Q: The target is a YdhG-like domain-containing protein from an unclassified Chloroflexota bacterium: MPTPASVEEYIAALPEAQRGPLQQLRAAVVGAAPEATEVITYQMPGLRLDDRFLVSYAAYRRHYSLFPASDAVVETLGDEVRPYLAGRGTIRFPADRPIPVDLVRRIVEVRLREHAAHGRRR

The starting binder is a nanobody, numbered sequentially along its chain: QVQLVESGGGSVQAGGSLRLSCAASGKTDSLAIMGWFRQAPGKEREGVAALWGDGGITYYADSVKGRFTVSLDNAKNTVYLQMNSLKPEDTALYYCAAMGPPGADVLAASEYDYWGQGTQVTVSA

Predicted starting complex, target first:
Amino acid sequence: MPTPASVEEYIAALPEAQRGPLQQLRAAVVGAAPEATEVITYQMPGLRLDDRFLVSYAAYRRHYSLFPASDAVVETLGDEVRPYLAGRGTIRFPADRPIPVDLVRRIVEVRLREHAAHGRRR
Amino acid sequence: QVQLVESGGGSVQAGGSLRLSCAASGKTDSLAIMGWFRQAPGKEREGVAALWGDGGITYYADSVKGRFTVSLDNAKNTVYLQMNSLKPEDTALYYCAAMGPPGADVLAASEYDYWGQGTQVTVSA
């Protein structure tokens, strides 16, 4: 599928087994950043806040990814996020177990603080 | 599609500074990550620094943290690497690279789709 026009279109194109888990991930992400705008960016769902990138997320065959795993996220959450780190910059949730939605919310909260600190200089 | 052109390399004494530039052209609005890599003779190419395409999130190899700063000028589609407190071990061919959709590891060369030709940095003792 080419770039979807909306997050709902993205989810509708997923295999059925992935739709529920991705909607849970979406709900946790959106709920943690209620002032952010849902967008499609980099061919996947994401949020922008103050016209700047906040997070993005996607479904893959055996996992769901949440971006970014910044240094602030890793330092703040430590051992709670470490089992889900994939390389430098990515959080992966295995598809064979529930997405830890409370952790997702905390990741987005760290991103909100980081985003506010970085975006005030123009 | 996407072309990356590095500039700013050169020779400097230890303790000095250099600023590398990477001008991106083509379909650059699809790039999630831009990064800097380096390869010294006889060594593998290693990730140095990377940033998210809007410039807000940066990553550094431990060996350069605190000395190097990566930044983006969105208006010019140009990424910079400010290299301060240079050491002889920083001597390498430096590459600019870019990744379309984000991959798993922003400092892993295998994740990057587009590459520049490289610019030489030589730091003498």
């Amino acid at each position: 599928m080419p770039t979807p026009a909306s997050v709902e279109e993205y989810i509708a194109a997923l295999p059925e087994a992935q739709r529920g888990p991705l909607q849970q991930l979406r709900a946790a992400v959106v709920g943690a950043a209620p002032e952010a705008t849902e967008v499609i960016t980099y061919q996947m769902p994401g949020l922008r806040l103050d016209d700047r990138f906040l997070v993005s997320y996607a479904a893959y065959r055996r996992h769901y990814s949440l971006f970014p795993a910044s240094d602030a996220v890793v330092e703040t959450l430590g051992d709670e996020v470490r089992p889900y780190l994939a390389g430098r910059g990515t959080i992966r949730f295995p598809a064979d177990r529930p997405i830890p939605v409370d952790l997702v919310r905390r990741i987005v909260e760290v991103r909100l603080r980081e985003h506010a600190a970085h975006g005030r200089r123009r | 599609q996407v072309q990356l052109v590095e500039s700013g390399g050169g020779s400097v004494q230890a303790g000095g500074s250099l600023r590398l530039s990477c001008a991106a052209s083509g379909k650059t609005d699809s790039l999630a990550i831009m990064g800097w890599f380096r390869q010294a003779p006889g060594k593998e190419r290693e990730g140095v620094a990377a940033l998210w395409g809007d410039g807000g999130i940066t990553y550094y190899a431990d060996s350069v943290k605190g000395r190097f700063t990566v930044s983006l000028d969105n208006a010019k589609n140009t990424v910079y690497l400010q290299m301060n407190s240079l050491k002889p071990e920083d001597t390498a061919l430096y590459y600019c690279a870019a990744m379309g959709p984000p991959g798993a590891d922003v400092l892993a060369a295998s994740e990057y789709d587009y590459w520049g030709q490289g610019t030489q940095v030589t730091v003498s003792a």

How does it sit?

A: Its CDR2 lies across target F53, F67, P68 and S70, while CDR3 follows the target's G87 to T90 loop, making backbone hydrogen bonds. Binder A32 and P102 meet target Y42. From the framework, Y60 hydrogen-bonds to target R88 and K65 forms a salt bridge with target D71. All structures and binding effects here come from computation, not experiment.

Q: With that design as the baseline, what does D105->Y/L107->F do in CDR3?

A: It brings a large predicted loss. F107 still rests against target R88, but Y105 moves toward target A86 and loses the aspartate's hydrogen bond to R88. Binder V106's backbone bond and the K65 salt bridge also disappear. The larger rings may disturb the fit along this loop.

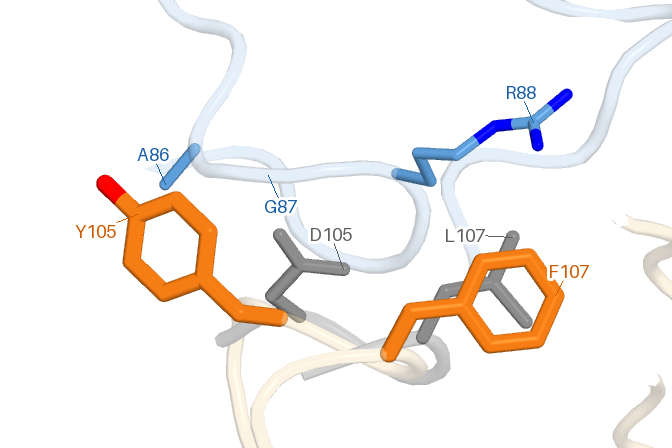
D105->Y/L107->F beside target A86, G87 and R88, with old side chains gray, new ones orange and target residues blue. Throughout, dashed lines are the polar contacts of just the one model drawn; the discussion ignores those that don't recur across predictions.

Q: What about I57->L in CDR2 with L107->P?

A: The mutant ranks far lower. Originally, I57 lies against target S70, R111 and E114, and L107 against target R88. Proline could strain CDR3, but there is no reliable pose from which to judge either replacement.

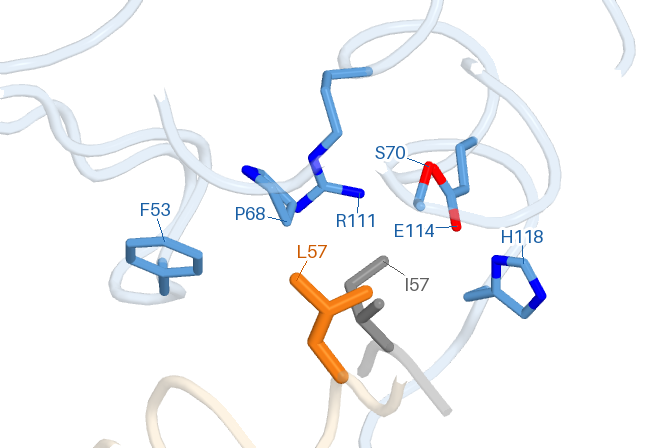
I57->L near target P68, S70, R111 and E114.

Q: And I57->L paired with P102->N in CDR3?

A: Predicted binding is greatly reduced, again without a dependable pose. Asparagine is a polar substitute for a ring that nestles against target Y42, M44 and F67. Both mutants contain L57, but neither isolates it.

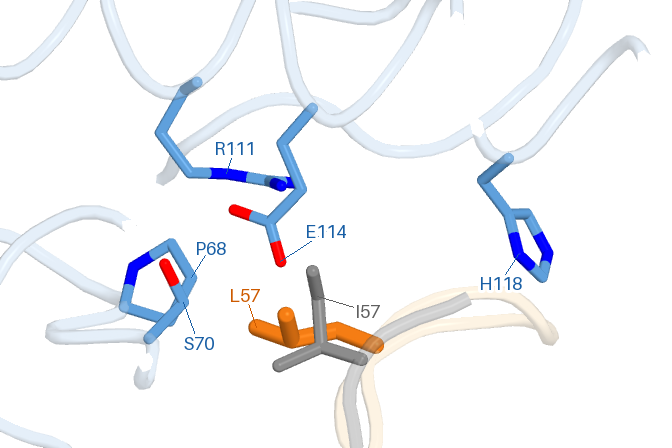
I57->L with target S70, R111, E114 and H118.

Q: How does A32->V in CDR1 fare with Y59->M in CDR2?

A: Predicted affinity falls sharply, and the binder's placement becomes uncertain. Valine adds bulk where A32 touches target Y42, while flexible methionine replaces a flat ring lying on target S70, R88 and G89. Either could be responsible.

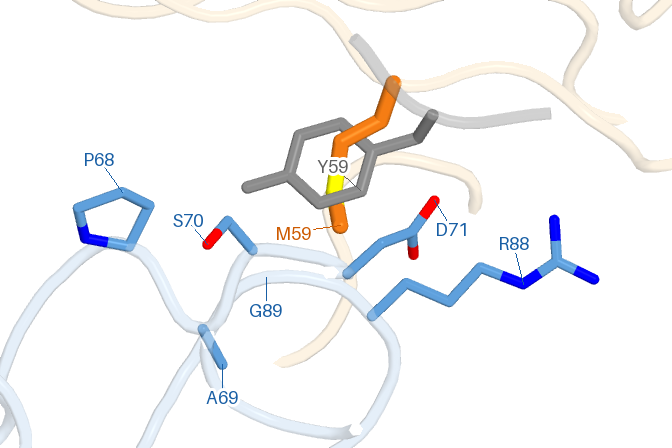
Y59->M near target S70, R88 and G89.

Q: What happens with I57->V/A104->P, in CDR2 and CDR3?

A: The modelled interaction gets stronger, making this the baseline. V57 keeps target S70 but no longer reaches R111 or E114. P104 retains alanine's backbone hydrogen bond to target T90 and adds one to R88 in this model. Proline may hold the loop in a suitable shape, though the replacements share the credit.

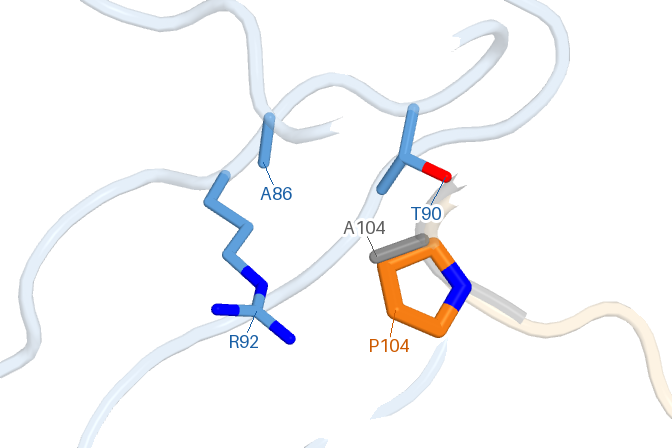
A104->P beside target A86, T90 and R92.

Q: And Y59->F alone?

A: Predicted binding is improved, and F59 joins the baseline. The tyrosine's hydrogen bond to the backbone of target A69 gives way to packing on that residue, while the ring stays on target S70, R88 and G89. Binder D54 also gains contact with target R52. The ring apparently matters more than its hydroxyl.

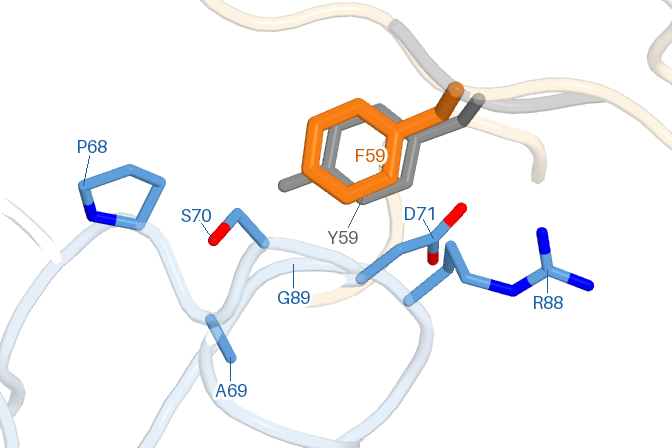
Y59->F among target A69, S70, R88 and G89.

Q: What comes of D54->N/V57->A in CDR2?

A: There is a large predicted loss. D54 sits against target R52, and V57 against target P68 and S70 in the current baseline, whereas both replacements only graze the surface. Removing a negative charge beside arginine and shortening a hydrophobic side chain could each loosen CDR2.

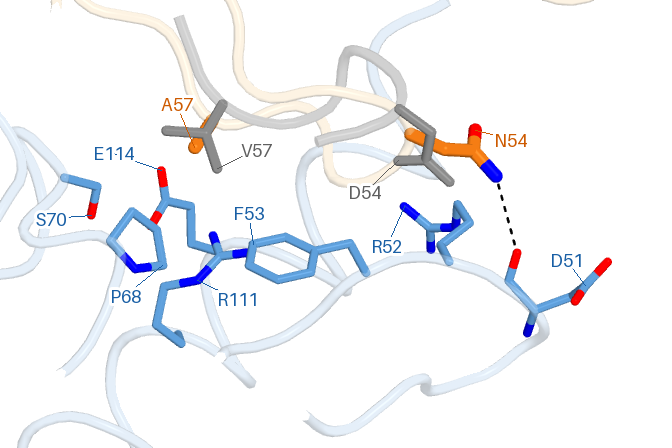
D54->N/V57->A near target R52, F53, P68 and S70.

Q: How about I33->V in CDR1 with W52->F in CDR2?

A: This mutant ranks higher and becomes the baseline. Binder F52 keeps tryptophan's contacts with target F53, F67 and P68, losing G89. Position 33 has no lasting target contact either way. A smaller ring may fit this hydrophobic patch better, but the contacts alone don't explain the gain.

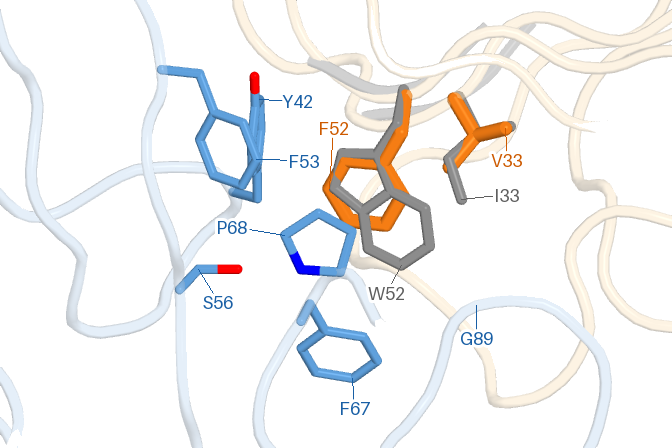
W52->F/I33->V, with target F53, F67, P68 and G89.

Q: What does L31->F in CDR1 do together with V57->Q?

A: The modelled interaction gets much weaker. Position 31 only brushes target Y42 with either side chain. Q57 keeps valine's contacts with target P68 and S70 and adds a hydrogen bond to R111. The contacts leave this loss unexplained, and an extra hydrogen bond evidently guarantees nothing.

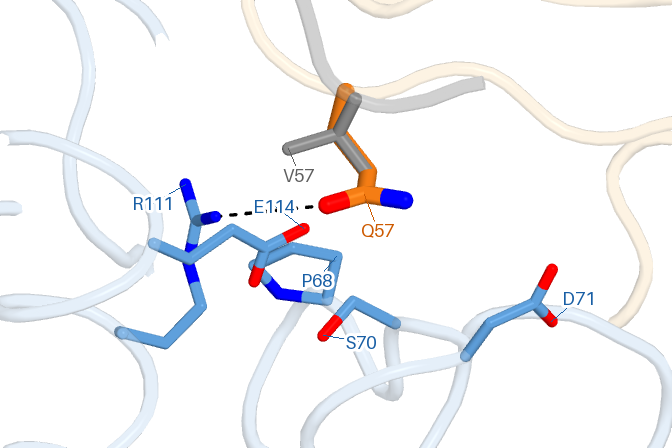
V57->Q near target P68, S70 and R111.

Q: And A32->L/P104->F, in CDR1 and CDR3?

A: Predicted affinity falls. L32 extends beyond target Y42 to F53 and F67, while F104 trades proline's backbone bond to target T90 for contact with A86. Despite other new contacts, binder F52 loses target F53, P102 loses target M44, and framework Y60 loses its bond to target R88. The added bulk may displace existing interactions.

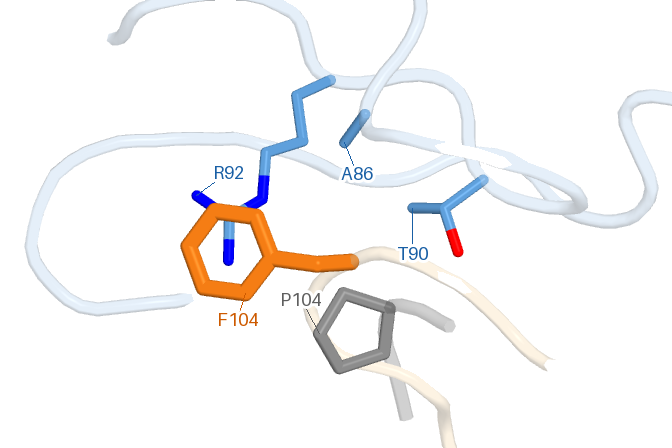
P104->F beside target A86, T90 and R92.

Q: What is the effect of F59->D alone?

A: The mutant ranks far lower. Phenylalanine covers target A69, S70 and G89, but aspartate finds no stable partner, and the binder docks differently. A short, charged side chain probably cannot replace the ring's broad surface.

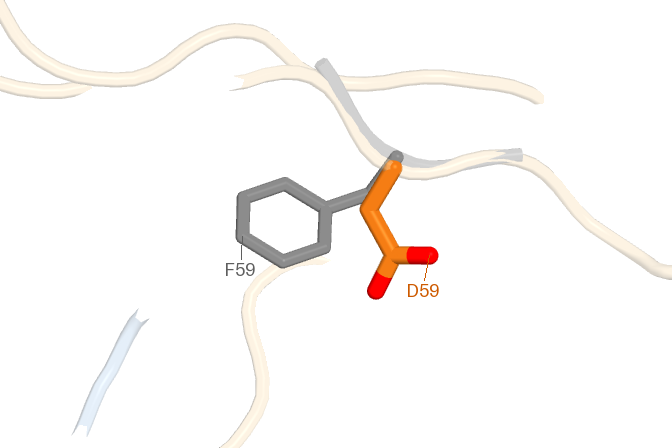
F59->D with the old binder laid onto the new pose, where no target residue is close enough to draw.

Q: And F59->E with P104->S?

A: Predicted binding is greatly reduced, and the pose changes. E59 leaves the ring's site and skims target Y42, while S104 loses target T90 and lies loosely near R48, D51 and R52. This resembles the aspartate result, although serine's extra flexibility may contribute.

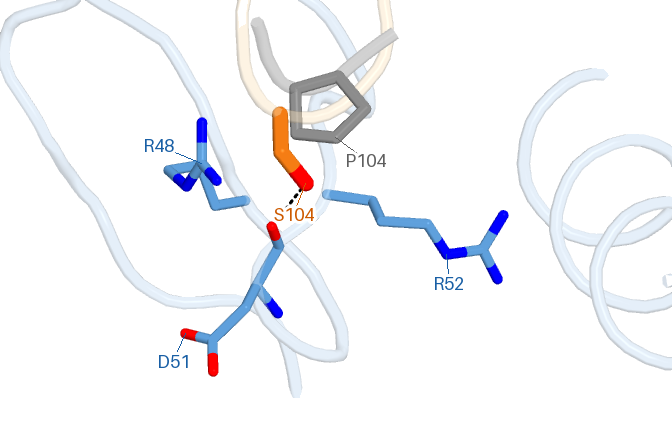
P104->S near target R48, D51 and R52, with the old binder laid onto the new pose.

Q: What about P101->F/D105->P in CDR3?

A: Predicted affinity drops steeply as the binder settles elsewhere. Position 101 moves from target Q43 to E114 and H118, and position 105 abandons target G87 and R88 for Y42. Removing one proline and introducing another plausibly reshapes CDR3, and the aspartate's hydrogen bond is lost too.

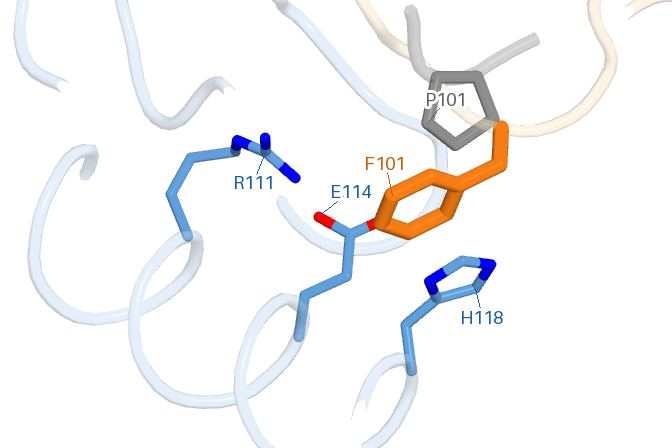
P101->F near target R111, E114 and H118, with the old binder laid onto the new pose.

Q: How does F52->Y in CDR2 fare with G103->L in CDR3?

A: It gives a large predicted loss. Y52 keeps target F53, F67 and P68 and adds a hydrogen bond to target S56. L103 retains glycine's backbone bond to target T90 and reaches F67, but neighbouring P104 loses its own bond to T90. Burying a hydroxyl or crowding the glycine position could be costly.

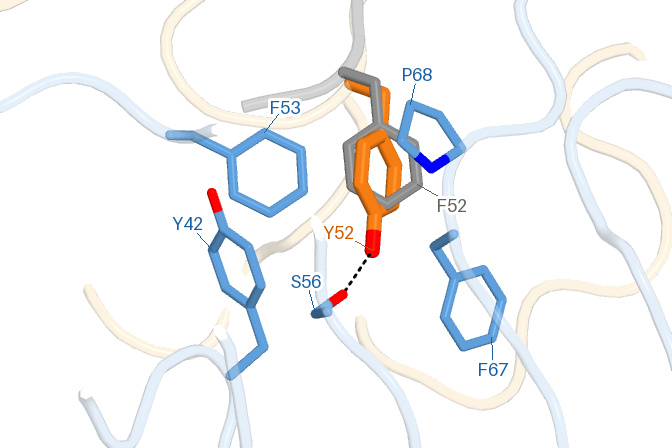
F52->Y among target F53, S56, F67 and P68.

Q: And L31->S/P104->W, in CDR1 and CDR3?

A: The modelled interaction gets weaker. S31, like leucine, hardly meets target Y42. W104 keeps the backbone bond to target T90, adds one to G87 and spreads over A86, G87 and R92. These richer contacts don't account for the loss, which might reflect losing proline's rigidity or altering CDR1.

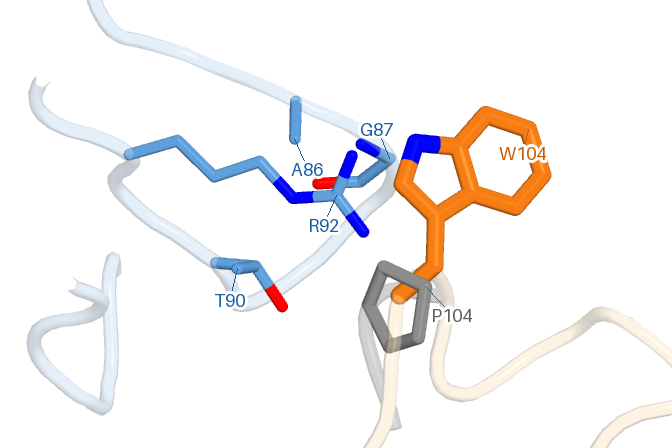
P104->W beside target A86, G87, T90 and R92.

Q: What does F52->P/G56->Y do in CDR2?

A: The mutant ranks far lower. P52 keeps target F67 but gives up F53 and P68. Y56 lies against target R52 and H118, where glycine only grazes H118. CDR3 gains some contacts, but binder D54 loses its bond to target F53, and V57 loses target P68. Together the replacements probably distort CDR2.

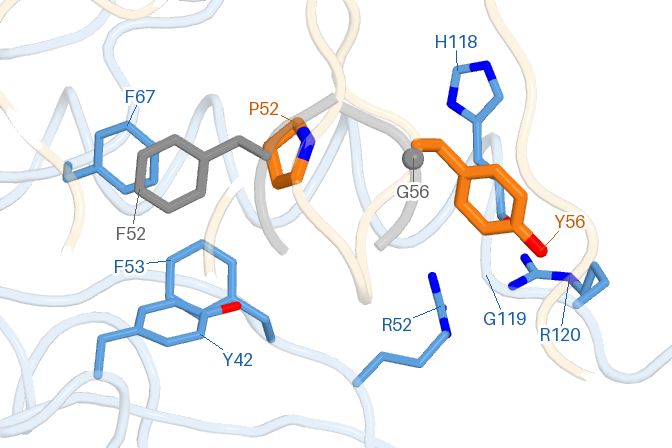
F52->P/G56->Y near target R52, F53, F67 and H118.

Q: Which design is best overall?

A: The one carrying I33->V/W52->F/I57->V/Y59->F/A104->P, which ranks far above the start and has a confidently predicted interface: QVQLVESGGGSVQAGGSLRLSCAASGKTDSLAVMGWFRQAPGKEREGVAALFGDGGVTFYADSVKGRFTVSLDNAKNTVYLQMNSLKPEDTALYYCAAMGPPGPDVLAASEYDYWGQGTQVTVSA

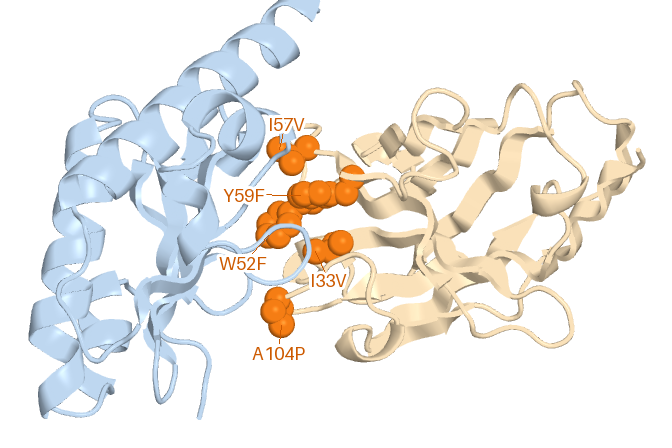
The final complex, target pale blue and binder pale orange, with side chains that differ from the start as orange spheres.

Q: What does this target want from a binder?

A: The predictions favor a compact, largely hydrophobic CDR2 face: F52 on target F53, F67 and P68, V57 on target P68 and S70, and F59 on target A69, S70 and G89. Beside them, binder D54 forms a salt bridge with target R48 and hydrogen-bonds to the backbone of target F53.

In CDR3 they favor P102 against target Y42, M44 and F67, G103 and P104 bonding through their backbones to target T90, and D105, V106 and L107 gathered around target R88. Framework Y60 and K65 support this through target R88 and D71.

They disfavor an acidic residue at 59 and, less certainly because those replacements come in pairs, extra bulk at 32, 103 or 104, or giving up D54, D105 or the CDR3 prolines. Preserving the fit of both loops appears to matter more than adding contacts.